User: An exposed phenylalanine, sitting in a loop beside charged residues, stands out on the surface of copper resistance protein C from Panacagrimonas perspica. I have a nanobody modelled against that patch. What does its interface look like before anything is changed? Here are the sequences, numbered straight along each chain rather than by an antibody scheme.

Target: MHRRTSALLRLLATVALFAASLGTAWAHAALTKSSPGNREVLAKSPANIHLQFNEKVEAKFSTVSIEDAKGQKLALPAPTASPDDAYGLDVAVPAILADGRYTVKYRVLSQDGHVIERSFAFTLKTATSESAAPTTP
Starting binder: QVQLVESGGGLVQAGDSLRLSCAASGRTVTFEVMGWFRQAPGKERERVASIVWSSGSTDYADSVKGRFTISRDNAKRTLYLQMNTLKPEDTAVYYCAAIDYSSNLYWGQGTQVTVSS

Advisor: First, a caution: the structures and the binding outcomes we discuss are all computed, and none has been measured. In the starting model, the phenylalanine is the target's Phe61, and the binder's Val33 (CDR1), Phe37 (framework) and Ile99 (CDR3) all lie against it. The binder's Arg47 forms a salt bridge with the target's Glu58, and its Arg45 rests on Asp112. In CDR3, the backbone of Ser103 hydrogen-bonds to Arg107, while Leu105 sits on Leu109. Trp107 covers Leu109 and Gly113.

User: The first step makes two changes together: phenylalanine in place of Gly35 in CDR1, and isoleucine in place of Leu105 in CDR3. How does this variant bind compared with the starting design?

Advisor: It is predicted to bind more tightly, so both changes are carried forward. Gly35 had almost no contact with the target, whereas Phe35 lies on Phe61 and Leu109. Residue 105 moves from Leu109 to Val115. The whole pose shifts too: the binder's Glu32 gains a salt bridge with Arg107 and Ser50 now meets Phe61, while Ile99 leaves Phe61. The added aromatic surface probably helps, but the two changes came together, so neither can claim the gain.

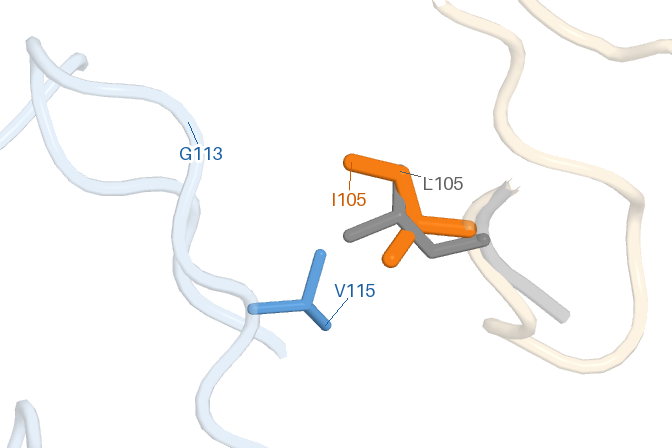
Close-up of isoleucine in place of Leu105, with the old binder laid onto the new pose: old side chain gray, new one orange, target residues Gly113 and Val115 blue. Each close-up shows one of several predicted models, with close polar atoms joined by dashes; the text goes by what most predictions agree on, which may be fewer bonds.

User: Would leucine in place of Phe35 hurt how the binder sticks to the target?

Advisor: Yes, it's predicted to hurt. Phe35 covers the target's Phe61 and Leu109, and with leucine the model finds no placement it can trust. Leucine is still greasy but smaller and not aromatic, so the likely loss is the broad, flat surface facing Phe61. Phe35 stays.

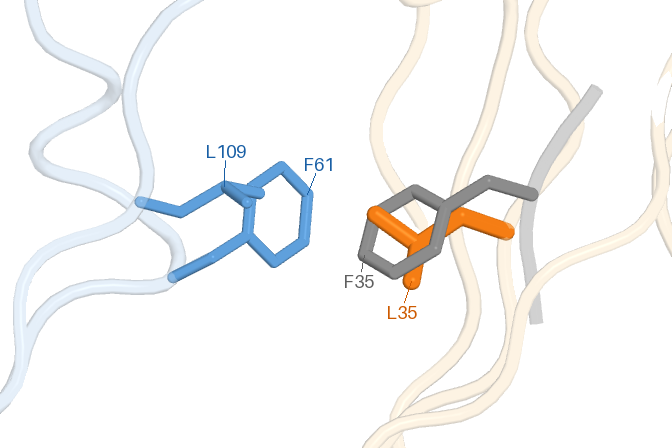
Close-up of leucine in place of Phe35, with target residues Phe61 and Leu109.

User: Next come two changes at once: tryptophan in place of Ser50 in CDR2, and aspartate in place of Ser103 in CDR3. Could they weaken the interaction with the target?

Advisor: Yes, they likely weaken it, and by a lot. Ser50 touches Phe61; Ser103 lies against Arg107 and hydrogen-bonds to Glu117. The variant has no dependable pose. Tryptophan may be too bulky for its spot, and aspartate brings a negative charge towards Glu117, but this pair can't show which change does the damage. The best design so far is unchanged.

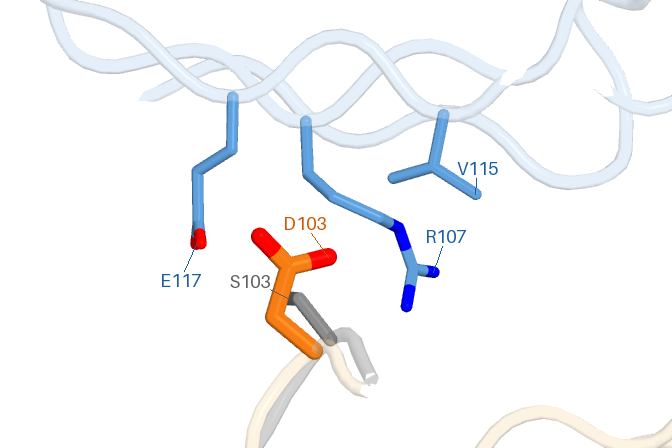
Close-up of aspartate in place of Ser103, with the variant laid onto the earlier design's pose and target residues Arg107, Val115 and Glu117 shown.

User: Could proline in place of Asp59, in CDR2, give the binder a tighter hold?

Advisor: No, a much looser hold is predicted. Asp59 sits against the target's Lys60 and forms a salt bridge with it. Proline carries no charge and cannot replace that bond, which probably accounts for much of the loss. The variant's own pose is too uncertain to read contacts from, and Asp59 is kept.

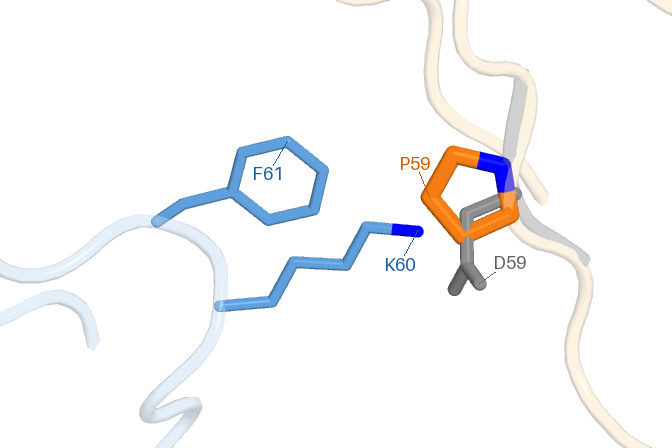
Close-up of proline in place of Asp59, with the variant laid onto the earlier design's pose and target residues Lys60 and Phe61 shown.

User: For binding, is tryptophan in place of Glu32, in CDR1, an upgrade or a downgrade?

Advisor: A downgrade, and a large one by prediction. Glu32 makes the salt bridge with the target's Arg107. Tryptophan is big and aromatic but uncharged, so it presumably leaves that arginine without its partner. No reliable interface emerges for the variant, and Glu32 remains.

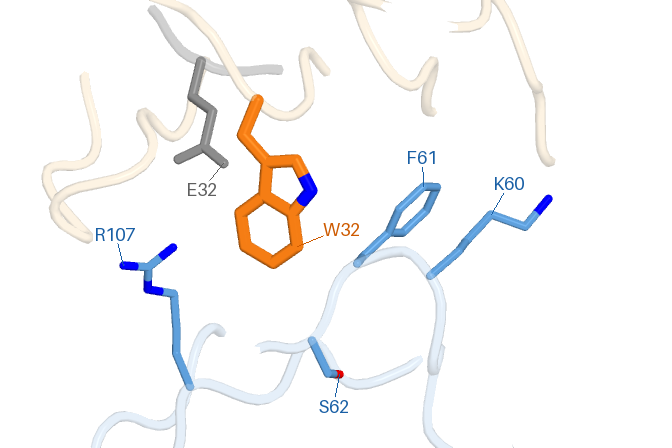
Close-up of tryptophan in place of Glu32, with target residues Lys60, Phe61, Ser62 and Arg107.

User: Now glutamate in place of Phe35 together with lysine in place of Asp100, in CDR3. Is that better, worse, or the same as the best design so far?

Advisor: Worse, by a wide predicted margin. Phe35 covers Phe61 and Leu109, while Asp100 only grazes Arg107. Glutamate would put a charge where the target offers greasy surface, and lysine would bring a positive charge near an arginine. Either could hurt; the pair doesn't separate them, and the model isn't sure where the variant sits. Neither change is kept.

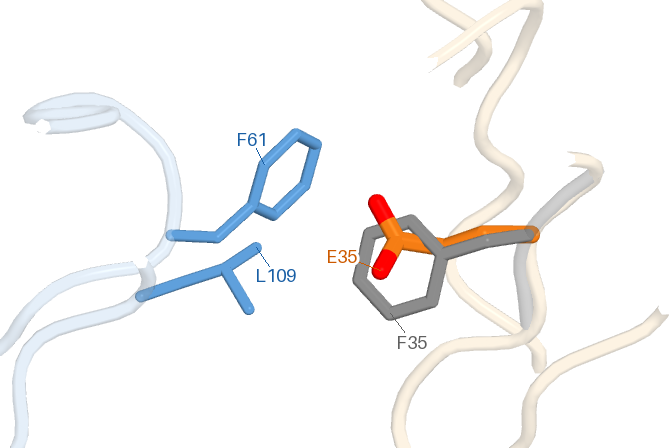
Close-up of glutamate in place of Phe35, with the variant laid onto the earlier design's pose and target residues Phe61 and Leu109 shown.

User: Describe how the design binds with valine in place of Ile105, compared with the best design so far.

Advisor: It is predicted to bind far more weakly. Ile105 rests on the target's Val115. Valine is just as greasy and also branched, but a little smaller, so it may fill the space less well. That is a modest difference for so large a drop, and with no trustworthy pose for the variant, the explanation stays tentative. Isoleucine stays.

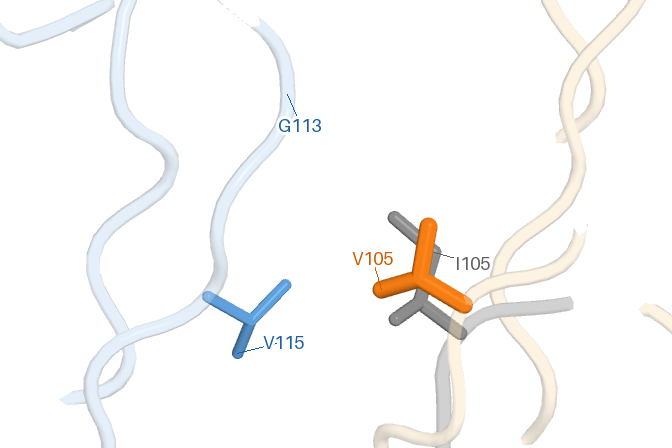
Close-up of valine in place of Ile105, with target residues Gly113 and Val115.

User: Would glutamine in place of Ser50, made together with lysine in place of Ser103, hurt how the binder sticks?

Advisor: Yes, it's predicted to hurt badly. Ser50 touches Phe61, and Ser103 contacts both Arg107 and Glu117. Lysine's charge might suit Glu117 but not Arg107, and both new side chains are larger than serine. Size is a plausible culprit, though the two effects can't be told apart and the variant's pose is unclear. Both serines remain.

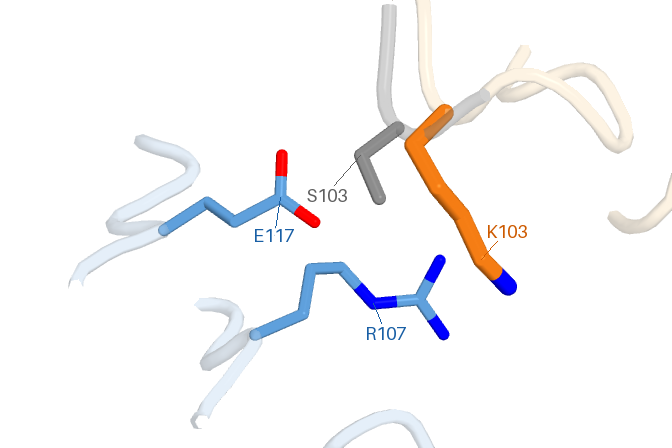
Close-up of lysine in place of Ser103, with the variant laid onto the earlier design's pose and target residues Arg107 and Glu117 shown.

User: Could histidine in place of Ser103, this time on its own, weaken the interaction?

Advisor: Yes, it likely weakens it severely. Here the drop belongs to residue 103 alone. Serine is small enough to lie against Arg107 while hydrogen-bonding to Glu117; histidine is polar too but much bulkier, and probably doesn't fit as well. The model can't place this variant with confidence, so Ser103 is retained.

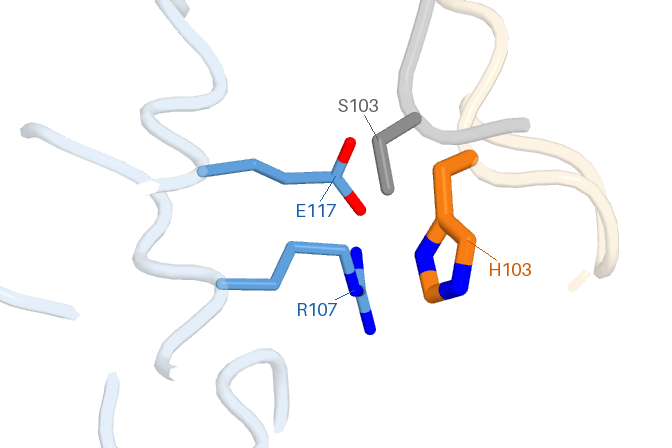
Close-up of histidine in place of Ser103, with target residues Arg107 and Glu117.

User: Could asparagine in place of the neighbouring Ser102 give a tighter hold?

Advisor: No, the hold is predicted to stay about the same. Ser102 only brushes Glu117, and Asn102 makes no lasting contact with the target. With so little at stake there, a near-neutral result makes sense. The change isn't carried forward.

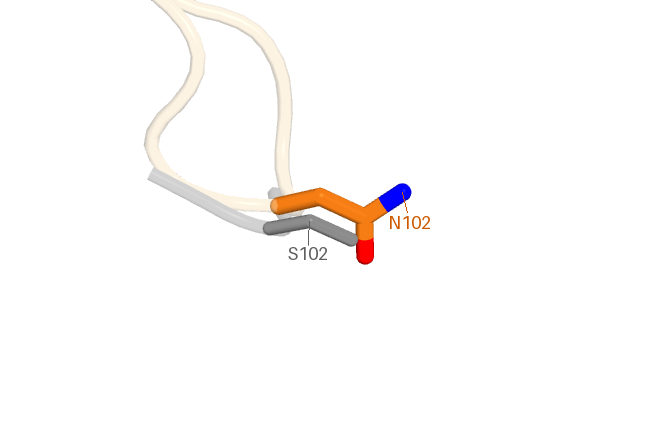
Close-up of asparagine in place of Ser102, with no target residue near enough to be drawn.

User: Is proline in place of Ser103 an upgrade or a downgrade?

Advisor: A downgrade, again predicted to be large. Proline is fairly small, so bulk isn't the obvious problem this time. It lacks serine's hydroxyl, though, and so has no side-chain group to hydrogen-bond with Glu117. That loss is a reasonable suspect, but the variant has no firm pose to check it against. Ser103 stays.

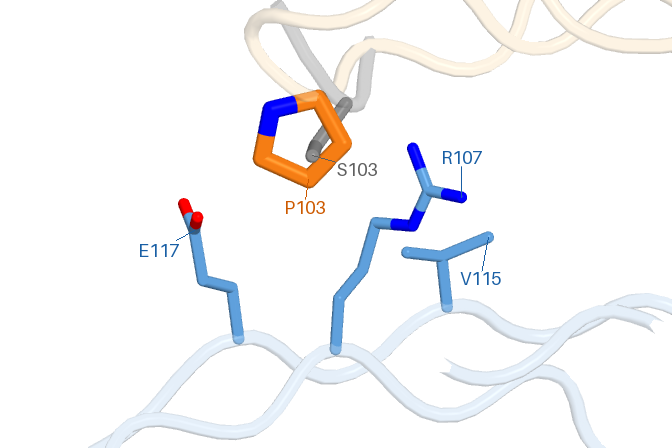
Close-up of proline in place of Ser103, with target residues Arg107, Val115 and Glu117.

User: What about alanine in place of Ser50: better, worse, or the same as the best design so far?

Advisor: Better, by a wide predicted margin, so alanine is carried forward. Residue 50 lies against Phe61 both before and after, so the contacts themselves don't explain the size of the gain. One inference is that alanine, small and without a polar hydroxyl, is more at ease against an aromatic ring.

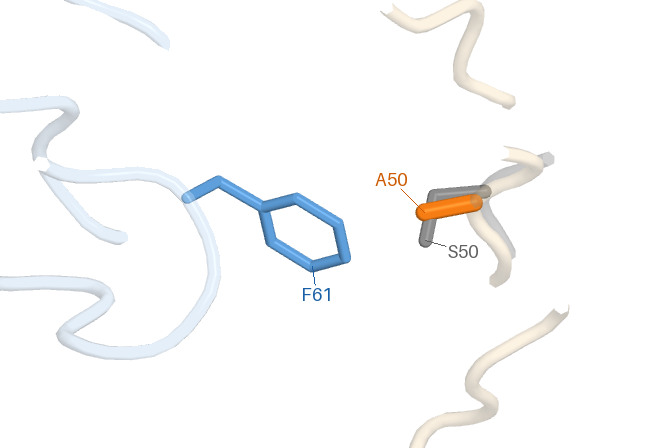
Close-up of alanine in place of Ser50, with target residue Phe61.

User: With Ala50 in place, describe how the variant with glutamine in place of Asp59 binds.

Advisor: It is predicted to bind far more weakly than the best design so far. Asp59 pairs with Lys60 and touches Phe61, though its negative charge also sits close to the target's Glu58. Glutamine would ease that repulsion but give up the salt bridge, and the bridge appears to matter more. The variant's pose is not dependable, and Asp59 is kept.

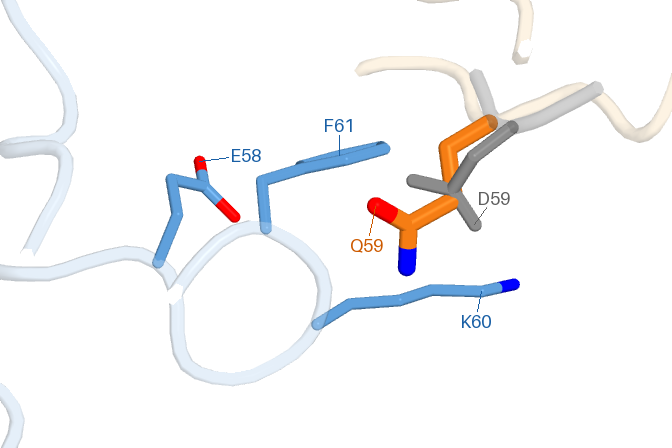
Close-up of glutamine in place of Asp59, with target residues Glu58, Lys60 and Phe61.

User: Glutamate in place of Phe35 came up earlier alongside another change. Would it hurt by itself?

Advisor: Yes, it's predicted to hurt a great deal. Without the change at Asp100, the loss now belongs to residue 35. Phe35 lies on Phe61 and Leu109, and a charged side chain is probably a poor match for those greasy neighbours. Once more, no solid pose comes out, and Phe35 remains.

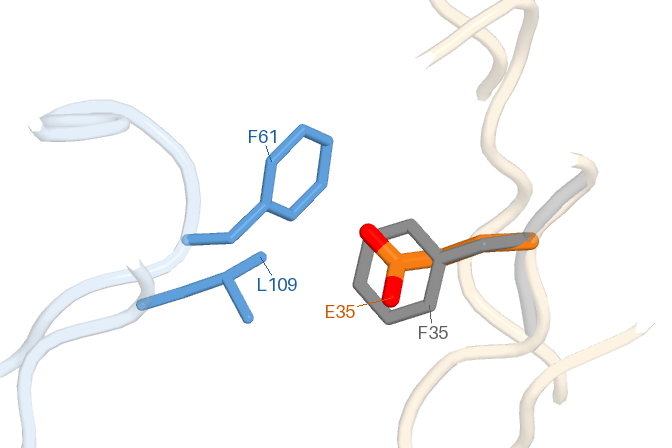
Close-up of glutamate in place of Phe35, with the variant laid onto the earlier design's pose and target residues Phe61 and Leu109 shown.

User: Could glutamate in place of Asp59 weaken the interaction?

Advisor: Yes, it likely weakens it, though less drastically than glutamine there. Glu59 keeps the salt bridge with Lys60 and still touches Phe61, so the listed contacts don't account for the loss. The extra length may simply fit less comfortably. Aspartate stays.

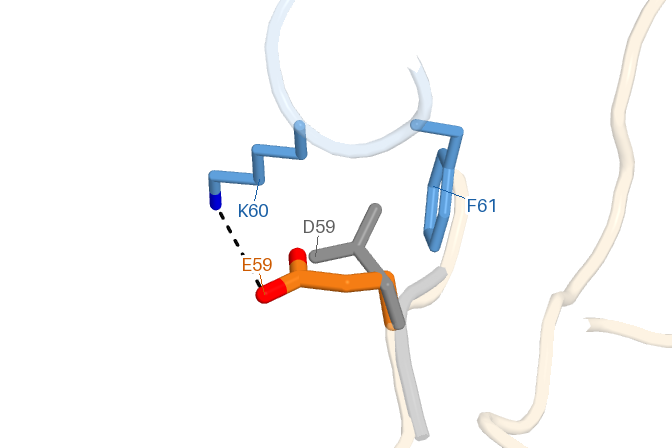
Close-up of glutamate in place of Asp59, with target residues Lys60 and Phe61.

User: And the reverse swap in CDR1, aspartate in place of Glu32: could that give a tighter hold?

Advisor: No, a looser hold is predicted. Asp32 still forms the salt bridge with Arg107, so charge alone isn't enough to match the best design so far. Aspartate is shorter, and may reach the arginine less comfortably. Glu32 is retained.

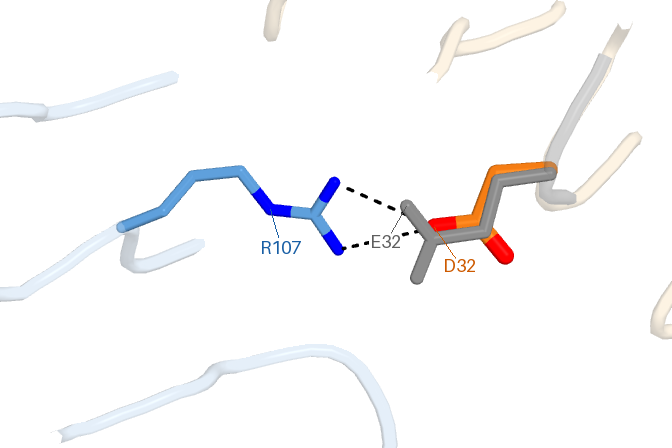
Close-up of aspartate in place of Glu32, with target residue Arg107.

User: Is asparagine in place of Asp59 an upgrade or a downgrade?

Advisor: A downgrade, and a big one by prediction. Asparagine is nearly the same size as aspartate but uncharged. It still rests on Phe61, yet the contact and salt bridge with Lys60 are gone. That points to the negative charge as the feature that counts here, so Asp59 stays.

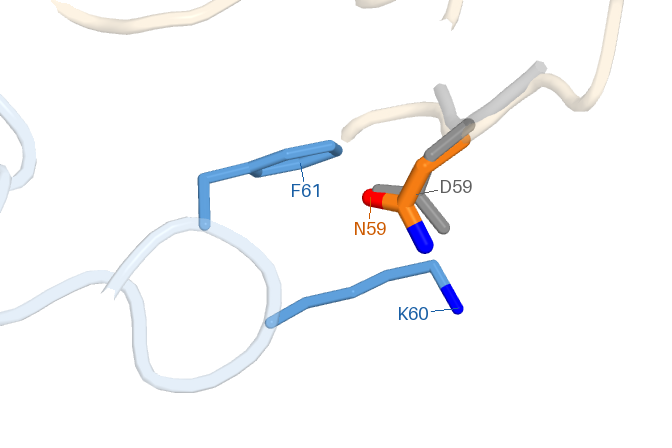
Close-up of asparagine in place of Asp59, with target residues Lys60 and Phe61.

User: Is leucine in place of Ile99, in CDR3, better, worse, or the same?

Advisor: Better, by prediction, and it is carried forward. The contacts don't say why: Ile99 rests on Val115, while Leu99 only skims Val115 and Arg107. The two side chains are equally greasy and differ only in shape, so the cause remains open.

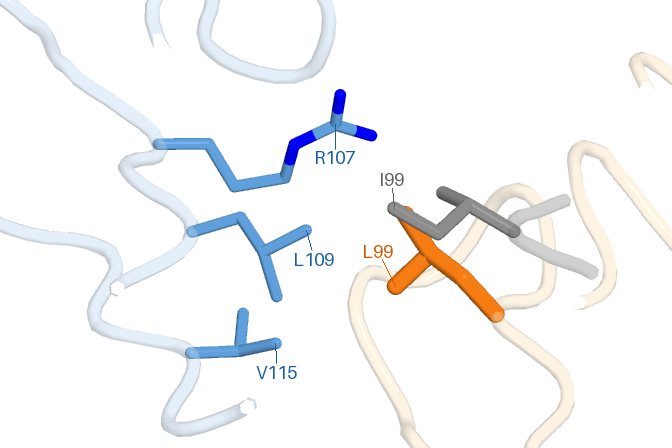
Close-up of leucine in place of Ile99, with target residues Arg107, Leu109 and Val115.

User: So where does that leave the design?

Advisor: The overall best combines Phe35, Ala50, Leu99 and Ile105, and is predicted to bind far more strongly than the starting design.

Final binder: QVQLVESGGGLVQAGDSLRLSCAASGRTVTFEVMFWFRQAPGKERERVAAIVWSSGSTDYADSVKGRFTISRDNAKRTLYLQMNTLKPEDTAVYYCAALDYSSNIYWGQGTQVTVSS

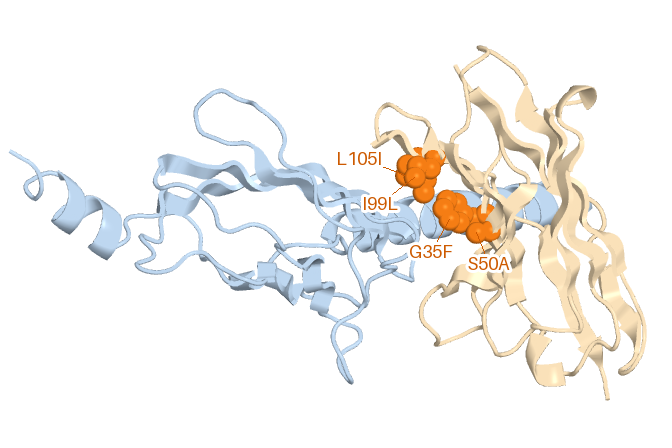
The whole final complex, with the target pale blue, the binder pale orange, and the side chains that differ from the start as orange spheres.

User: What does this target want from a binder, then?

Advisor: The predictions favor a greasy centre ringed by well-placed charges. Around the target's Phe61, they favor a large aromatic at binder position 35, where leucine and glutamate both lose, and a small alanine at 50. Larger residues at 50 were tried only alongside changes at 103, so their own effect is unknown. Val33 also lies on Phe61, but was never varied.

For charge, position 32 should be glutamate, facing Arg107, and position 59 aspartate, facing Lys60. Losing the charge at 59 is costly, and even swapping one acid for the other weakens the predicted hold at either site. Arg47 pairs with Glu58 and Arg45 hydrogen-bonds to the backbone of Asp112; both look useful but are untested.

In CDR3, position 103 favors serine, small and able to hydrogen-bond, beside Arg107 and Glu117. Position 105 favors isoleucine over valine against Val115, and 99 favors leucine over isoleucine, for reasons the contacts don't show. Position 102 seems tolerant, at least of asparagine.

What to avoid, then, is a charge against the greasy patch at 35, a neutral residue in place of Asp59, and bulk or proline at 103.